# Designing a minibinder for a pentapeptide repeat protein

A phenylalanine stands out among the many charged residues in the loops of this site. The target is a pentapeptide repeat protein from Gloeothece verrucosa, possibly a single domain of it, and the binder is a 94-residue helical miniprotein. All structures and outcomes here are computed from models, and none is measured.

Target sequence: MTYADLEYADLRGVNLAGANLYSAVLRESDLDDAKLEGANLEEADLTFADLTGANLKNVNVAFAYLINAVLEGANLEGVNLEEAYR

Starting binder: SILALRKEFMNRYLEVMALIKNGEATSERLNAILKELDDIKVKIDVVEVEVDEAEEAGEDPEEVAYQKRLVKRQRENNAIFKKEIRELIEFLNQ

The two are predicted to dock like this:
């Protein structure tokens, strides 16, 4: 799913564990309770995405755009948010 | 539709980001964008009424629930972006 266009997508509770979402466009997507453990979000655009309660354990967020993304209740274990644009 | 309003909102967000990147952000242009966000809020209120009417008519309950969620999120996104723009205007007026 590299370079995927998922802008405005309804992805609530989807299982994307280990998915390669390199440079995916996820602006204003709804990822509430999504399973993203071990996914690659490098260079992905998550501007205004809803990640409430998402499992982001060990996700690669290098150079991702997390500006105005909602991360309340998300599992961020093993995620280096300093690598993302916030 | 709510999708159309989400696209209108994102276009305004990207416009502001471009103005900042190009050094073209002014209080005048940012205030114009604030007015457009107010127009989007009015349209959000209209969509909310339409969703409430669909609910009362017994239309697809799963779709209605999702539309309500999107309306709520768009209202929240609109509000936080307006706050960010007002802060930028204050910075520019120093």
């Amino acid at each position: 799913m590299t370079y995927a266009d998922l802008e405005y997508a309804d992805l609530r509770g989807v299982n994307l564990a280990g998915a390669n979402l390199y440079s995916a466009v996820l602006r204003e997507s709804d990822l509430d309770d999504a399973k993203l453990e071990g996914a690659n979000l490098e260079e992905a655009d998550l501007t205004f995405a809803d990640l409430t309660g998402a499992n982001l354990k060990n996700v690669n967020v290098a150079f991702a755009y997390l500006i105005n993304a909602v991360l309340e209740g998300a599992n961020l274990e093993g995620v280096n948010l300093e690598e993302a644009y916030r | 539709s709510i999708l159309a309003l989400r696209k209108e909102f994102m276009n305004r967000y990207l416009e502001v980001m471009a103005l900042i990147k190009n050094g073209e952000a002014t209080s005048e242009r940012l205030n114009a964008i604030l007015k457009e966000l107010d127009d989007i809020k009015v349209k959000i209120d209209v969509v909310e009424v339409e969703v409430d009417e669909a609910e009362e008519a017994g239309e697809d309950p799963e779709e209605v629930a999702y539309q309500k969620r999107l309306v709520k999120r768009q209202r929240e996104n609109n509000a936080i972006f307006k706050k960010e723009i007002r802060e930028l205007i204050e910075f520019l007026n120093q």

That phenylalanine is the target's Phe48, and the binder meets the surrounding site with helices 1 and 3. Each variant is compared with the template, the best design so far, which at first is the starting binder.

## 1. R6K+R73Q

Problem: Does R6K+R73Q leave the binder's predicted affinity intact?

Solution: No, predicted affinity drops sharply. In the template, Arg6 on helix 1 lies against the target's Tyr8 and holds Glu28 by a salt bridge and a backbone hydrogen bond. Arg73 on helix 3 pairs with the target's Asp50. Lysine has fewer hydrogen-bond donors and glutamine has no charge, so either could explain why the variant has no reliable pose.

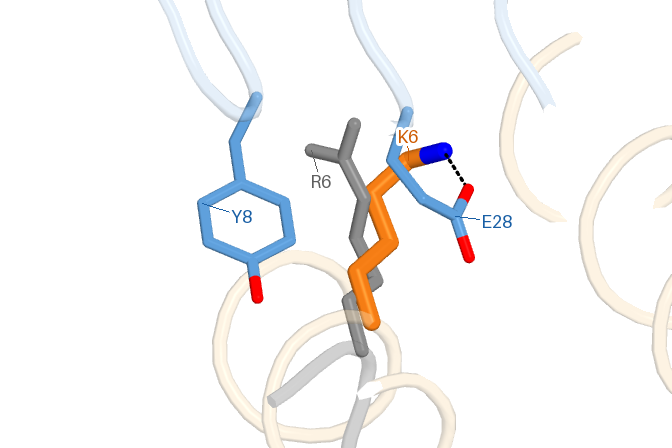
R6K is shown by the target's Tyr8 and Glu28, with the old side chain gray, the new one orange and target residues blue. Throughout, dashed lines are the polar contacts of just the one model drawn; some don't hold up in repeat predictions, and the text doesn't count them.

## 2. Q74I+N77Q

Problem: Could you say whether Q74I+N77Q is predicted to make the binder attach better?

Solution: No, it is predicted to attach far less well. On helix 3, Gln74 only grazes the target's Glu28, while Asn77 rests on Phe48. Isoleucine puts a hydrophobic group near an acid, and the longer glutamine may crowd the ring, but the model settles on no placement that could confirm either idea.

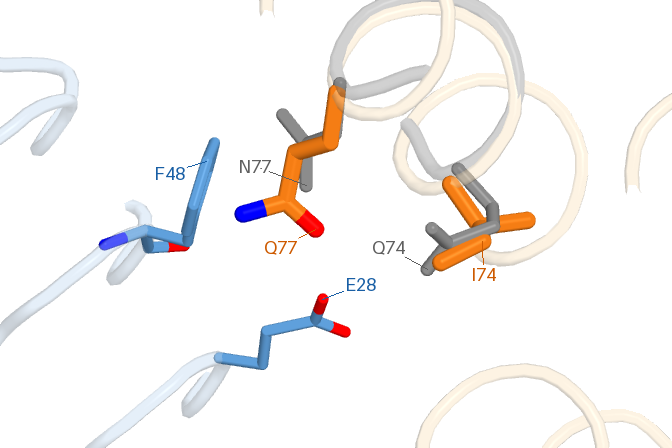
Q74I+N77Q is laid onto the earlier design's pose beside the target's Glu28 and Phe48.

## 3. Q74L+I80Q

Problem: If you tried Q74L+I80Q, what would you anticipate for predicted binding?

Solution: A decline. The binder's Gln74 and Ile80, both on helix 3, merely brush the target's Glu28 and Asn68, respectively. Such light contacts do not explain why the variant's pose becomes uncertain.

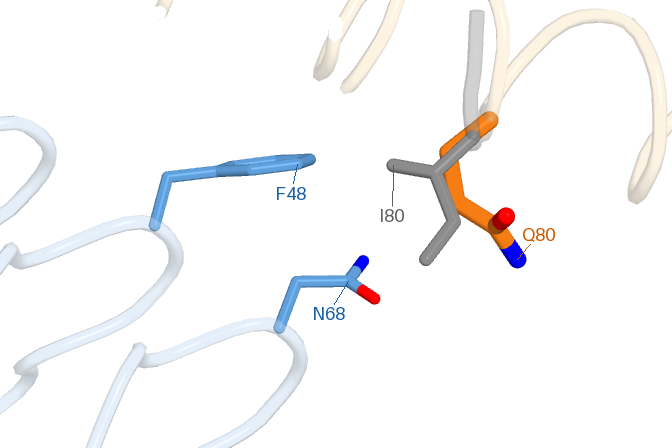
I80Q is shown with the target's Phe48 and Asn68.

## 4. Y13A+E84L

Problem: Does predicted affinity survive Y13A+E84L?

Solution: No, it falls steeply. Tyr13 on helix 1 covers the target's Thr47 and Phe48, and Glu84 on helix 3 hydrogen-bonds to Asn68. Alanine removes the ring and leucine cannot make that bond. No dependable complex emerges, and either loss may be responsible.

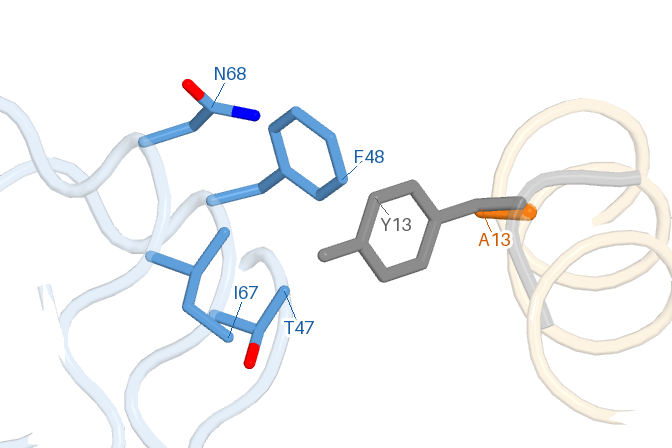
Y13A is shown with the target's Thr47, Phe48, Ile67 and Asn68.

## 5. R69K

Problem: After R69K, is the binder expected to attach better than before?

Solution: Yes, it is expected to attach better. Arg69 on helix 3 forms salt bridges with the target's Asp30, Asp32 and Asp50, and Lys69 keeps them all. Packing against Asp32 disappears, as does the bridge from the binder's Arg73 to Asp50. Lost contacts do not explain a gain, though lysine's compact charged tip may fit the acidic cluster more comfortably. This variant becomes the template.

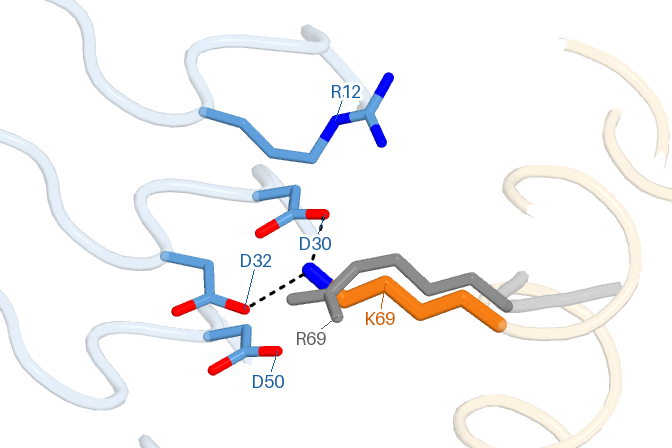
R69K is shown among the target's Arg12, Asp30, Asp32 and Asp50.

## 6. L3M+Y66F

Problem: What would you anticipate for predicted binding with L3M+Y66F?

Solution: A large decline. Leu3 on helix 1 leans on the target's Tyr8, and Tyr66 on helix 3 lies against Asp10 and Arg12. Methionine is more flexible than leucine, while phenylalanine lacks a hydroxyl that may suit those charged neighbours. With no trustworthy pose, the two effects cannot be separated.

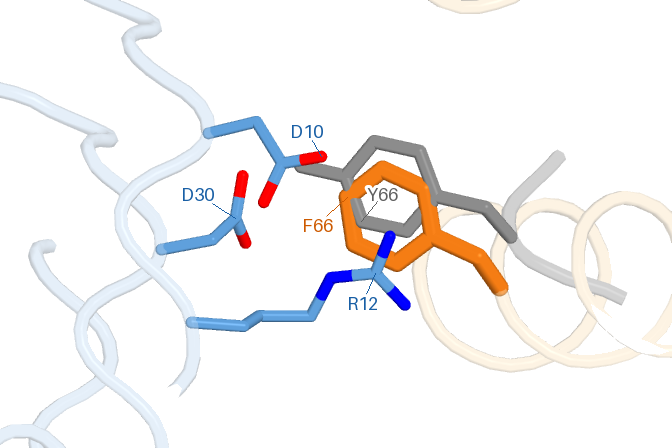
Y66F is shown with the target's Asp10, Arg12 and Asp30.

## 7. Y66F+K69L

Problem: Does Y66F+K69L preserve predicted affinity?

Solution: No, predicted affinity drops a long way, and the binder's placement is uncertain. Leucine cannot replace the salt bridges from the binder's Lys69 to the target's Asp30, Asp32 and Asp50. That is a plausible cause, but Y66F, beside the target's Asp10 and Arg12, is common to this decline and the previous one.

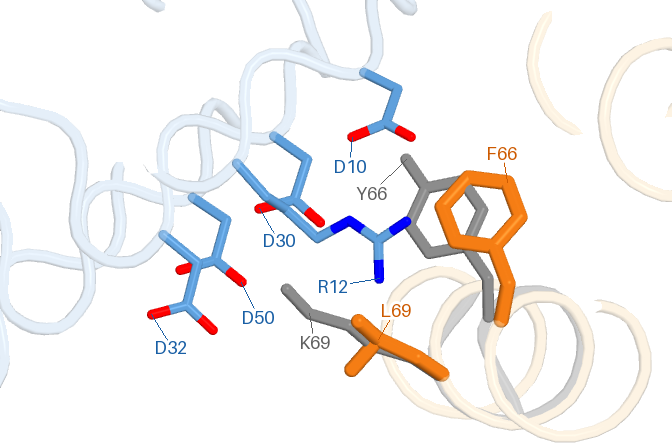
Y66F+K69L is laid onto the earlier design's pose near the target's Asp10, Arg12, Asp30, Asp32 and Asp50.

## 8. Y13F

Problem: Could you say whether Y13F improves modelled attachment?

Solution: No, modelled attachment is about as before. The binder's Phe13 sits on the target's Thr47 and Phe48 just as tyrosine does, which suggests that the ring does the work and the hydroxyl adds little. The template keeps Tyr13.

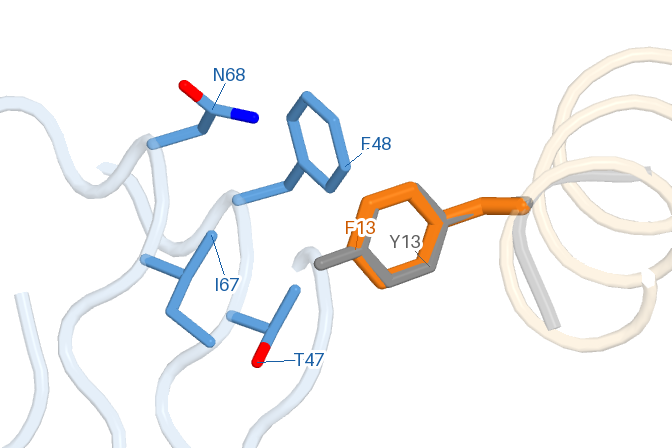
Y13F is shown with the target's Thr47, Phe48, Ile67 and Asn68.

## 9. R6K+Q74E

Problem: If you tried R6K+Q74E, how would you expect computed binding to respond?

Solution: With a steep decline, and no convincing pose. Lysine may again fail to reproduce the hold of the binder's Arg6 on the target's Tyr8 and Glu28. The binder's new Glu74 also brings a negative charge near Glu28, so repulsion could contribute.

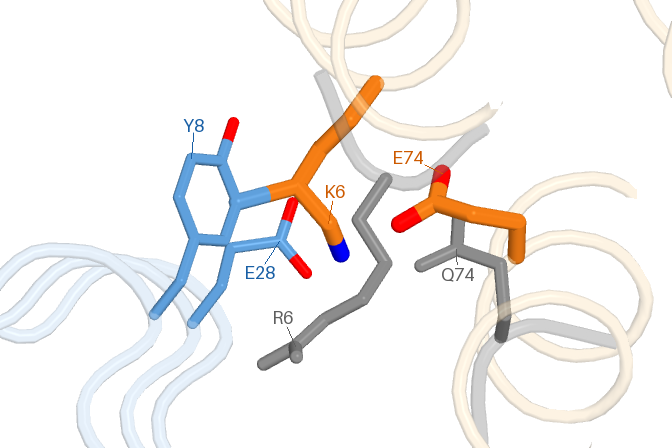
R6K+Q74E is shown with the target's Tyr8 and Glu28.

## 10. Q74S+E84Q

Problem: Does Q74S+E84Q leave predicted affinity unchanged?

Solution: No, predicted affinity increases. The binder's small Ser74 gives up glutamine's faint contact with the target's Glu28, while Gln84 keeps the hydrogen bond to Asn68. Elsewhere, the binder's Tyr66 gains a hydrogen bond to the target's Asp30. Shedding a negative charge may help against this acidic site, but neither mutation can be credited alone. Both enter the template.

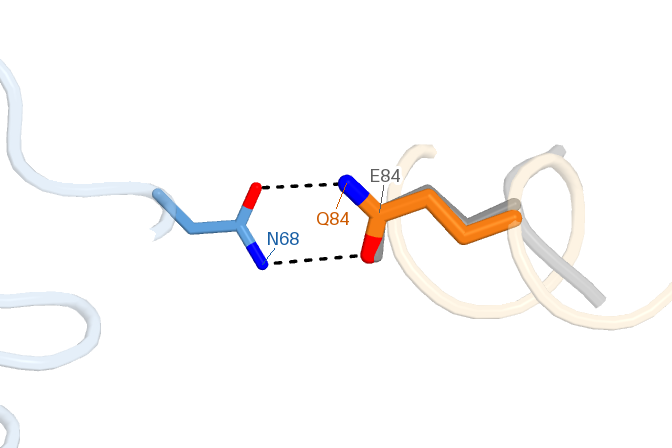
E84Q is shown beside the target's Asn68.

## 11. F9K+F81L

Problem: Is the binder predicted to attach better after F9K+F81L?

Solution: No, it is predicted to attach less well. Phe9 on helix 1 packs against the target's Phe48, which Phe81 on helix 3 just reaches. Lys9 still touches that ring and adds a salt bridge to the target's Glu28, and the binder's Met10 now meets Phe48 too, but Leu81 has no lasting contact. The additions apparently do not make up for the lost rings, which may also support the binder's own fold.

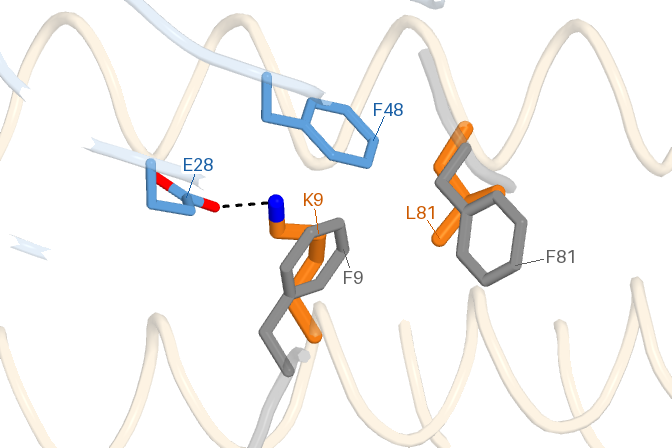
F9K+F81L is shown with the target's Glu28 and Phe48.

## 12. Y13W+V42K

Problem: What outcome for predicted binding would you anticipate from Y13W+V42K?

Solution: An improvement. The binder's Trp13 retains tyrosine's packing on the target's Thr47 and Phe48 and extends to Ile67. Position 42, on helix 2, makes no steady contact as either valine or lysine. The broader ring is the likelier explanation, although added positive charge could help from a distance. Both mutations are carried into the template.

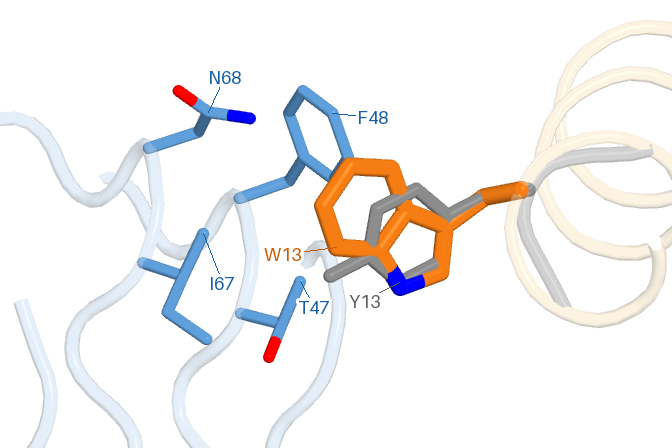
Y13W is shown with the target's Thr47, Phe48, Ile67 and Asn68.

## 13. R73L

Problem: Does R73L leave computed affinity intact?

Solution: No, computed affinity drops sharply. In the current template, Arg73 hydrogen-bonds to the backbone of the target's Phe48 and Asn68 and rests against Val70. Leu73 only packs against the target's Asp50. The likely cost is trading those hydrogen bonds for a nonpolar group beside an acid.

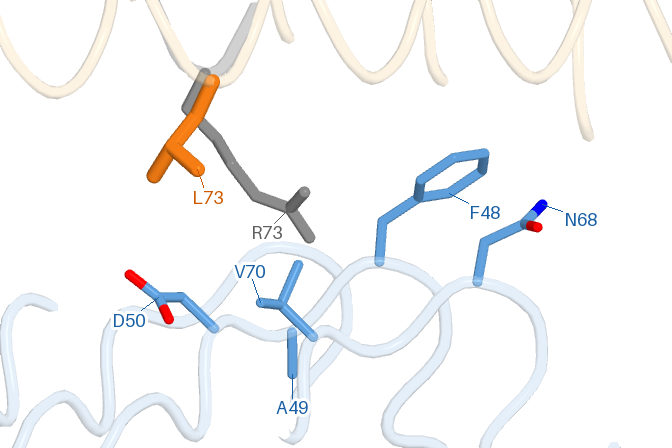
R73L is shown with the target's Phe48, Ala49, Asp50, Asn68 and Val70.

## 14. F9V+M10H

Problem: Could you say whether F9V+M10H strengthens predicted attachment?

Solution: No, predicted attachment is far weaker. On helix 1, Phe9 meets the target's Phe48 and Met10 lies along Arg27 and Glu28. Valine offers less reach than phenylalanine, and histidine is stiffer and more polar than methionine. Either might spoil the packing, and the model finds no secure arrangement.

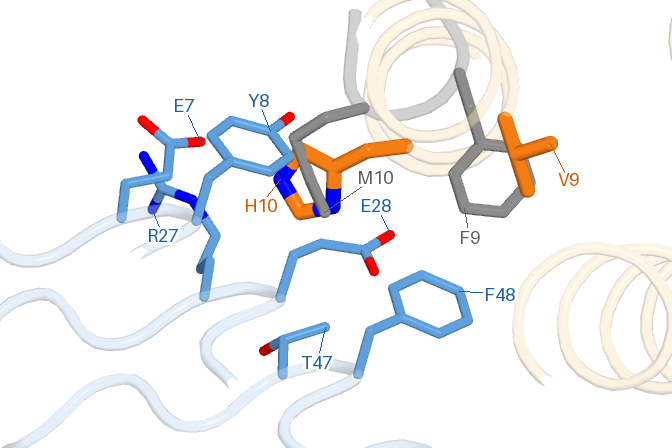
F9V+M10H is shown with target residues including Arg27, Glu28 and Phe48.

## 15. K69V+N77H

Problem: If you tried K69V+N77H, what would you expect the model to predict for binding?

Solution: A large decline, without a reliable pose. Valine removes the charge that the binder's Lys69 offers to the target's Asp30, Asp32 and Asp50, and histidine adds bulk where Asn77 meets Phe48. The result echoes the variant with leucine at position 69, though both carry a second mutation.

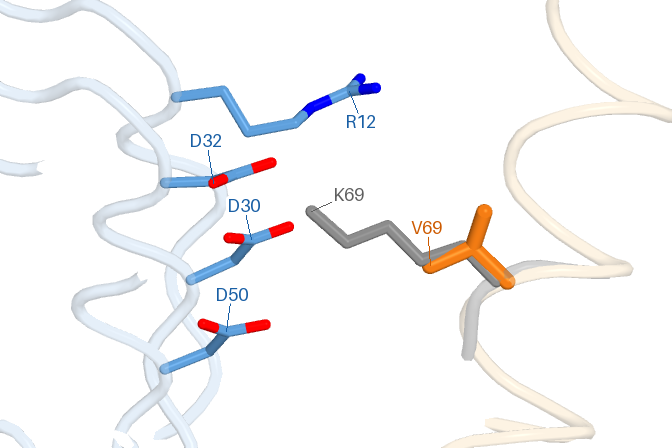
K69V is shown among the target's Arg12, Asp30, Asp32 and Asp50.

## 16. F9H+K69R

Problem: Does predicted affinity hold up under F9H+K69R?

Solution: No, it falls heavily. The binder's His9 loses phenylalanine's contact with the target's Phe48. Arg69 keeps the salt bridges to the target's aspartates and regains packing on Asp32, yet it reverses an earlier improvement. Both mutations may therefore contribute.

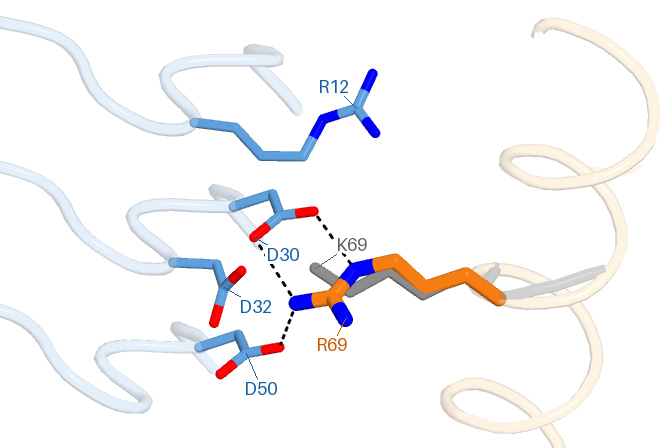
K69R is shown among the target's Arg12, Asp30, Asp32 and Asp50.

## 17. K7H

Problem: After K7H, does the modelled binder attach better?

Solution: No, it attaches less well in the model. Lys7 on helix 1 packs against the target's Tyr8, and so does His7, so the contacts do not explain the decline. Histidine is mostly uncharged and forms helices less readily, either of which might matter.

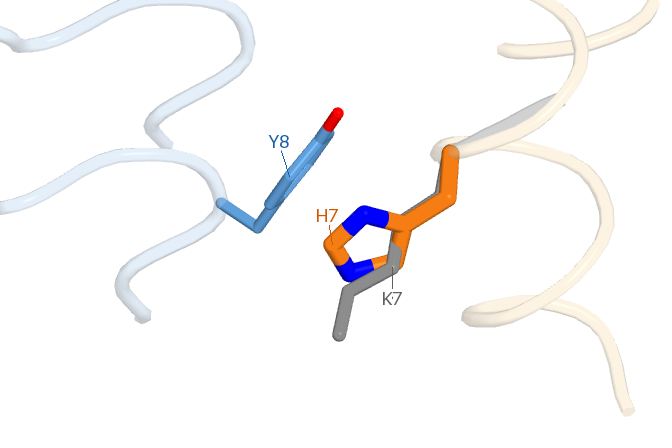
K7H is shown beside the target's Tyr8.

## 18. R6M+Q84E

Problem: What would you anticipate for predicted binding after R6M+Q84E?

Solution: A severe decline, with the pose left unresolved. Methionine cannot supply the salt bridge or backbone hydrogen bond that the binder's Arg6 makes to the target's Glu28. Glutamate at binder position 84 bonds to the target's Asn68 in earlier templates, so losing Arg6 is the stronger suspect, though this is not isolated.

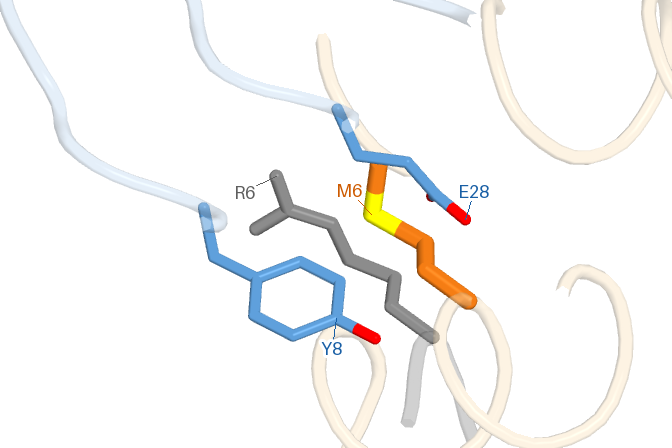
R6M is shown with the target's Tyr8 and Glu28.

## The best design and what the target wants

The best design is the template from variant 12, carrying Y13W+V42K+R69K+Q74S+E84Q. It is predicted to bind far better than the starting binder, and its interface is modelled with confidence.

Final binder: SILALRKEFMNRWLEVMALIKNGEATSERLNAILKELDDIKKKIDVVEVEVDEAEEAGEDPEEVAYQKKLVKRSRENNAIFKKQIRELIEFLNQ

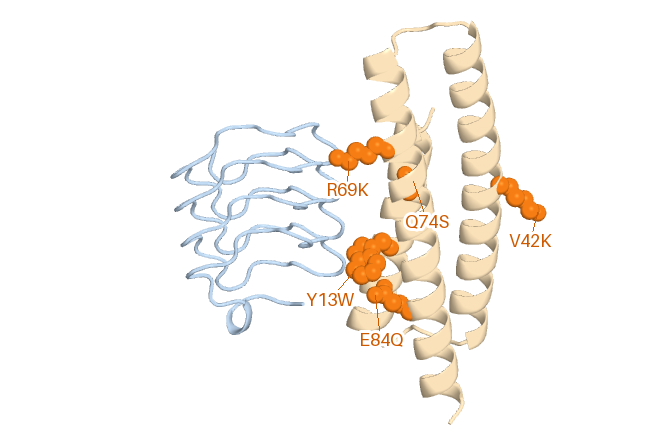
The whole final complex is shown with the target pale blue, the binder pale orange and side chains that differ from the start as orange spheres.

Around the target's Phe48, the predictions favor aromatic packing: phenylalanine at binder position 9 and a ring at 13, where the best design's tryptophan also reaches Ile67. Toward the acidic loops they favor particular positive side chains, with Arg6 at the target's Glu28, Lys69 at the aspartate cluster and Lys7 beside Tyr8. The binder's Arg73 supplies hydrogen bonds to the target backbone.

Polar groups complete the favored interface, with the binder's Tyr66 bonding to the target's Asp30 and Gln84 to Asn68, alongside a small Ser74. The binder's Leu3, Met10 and Asn77 provide further packing, though none is tested alone.

The predictions argue against nonpolar replacements at binder positions 6, 69 and 73, histidine at 7, and giving up the rings at 9 or 13, although much of this evidence comes from paired mutations. They also caution against treating lysine and arginine as interchangeable: the same charge, making the same salt bridges, can give a different modelled outcome.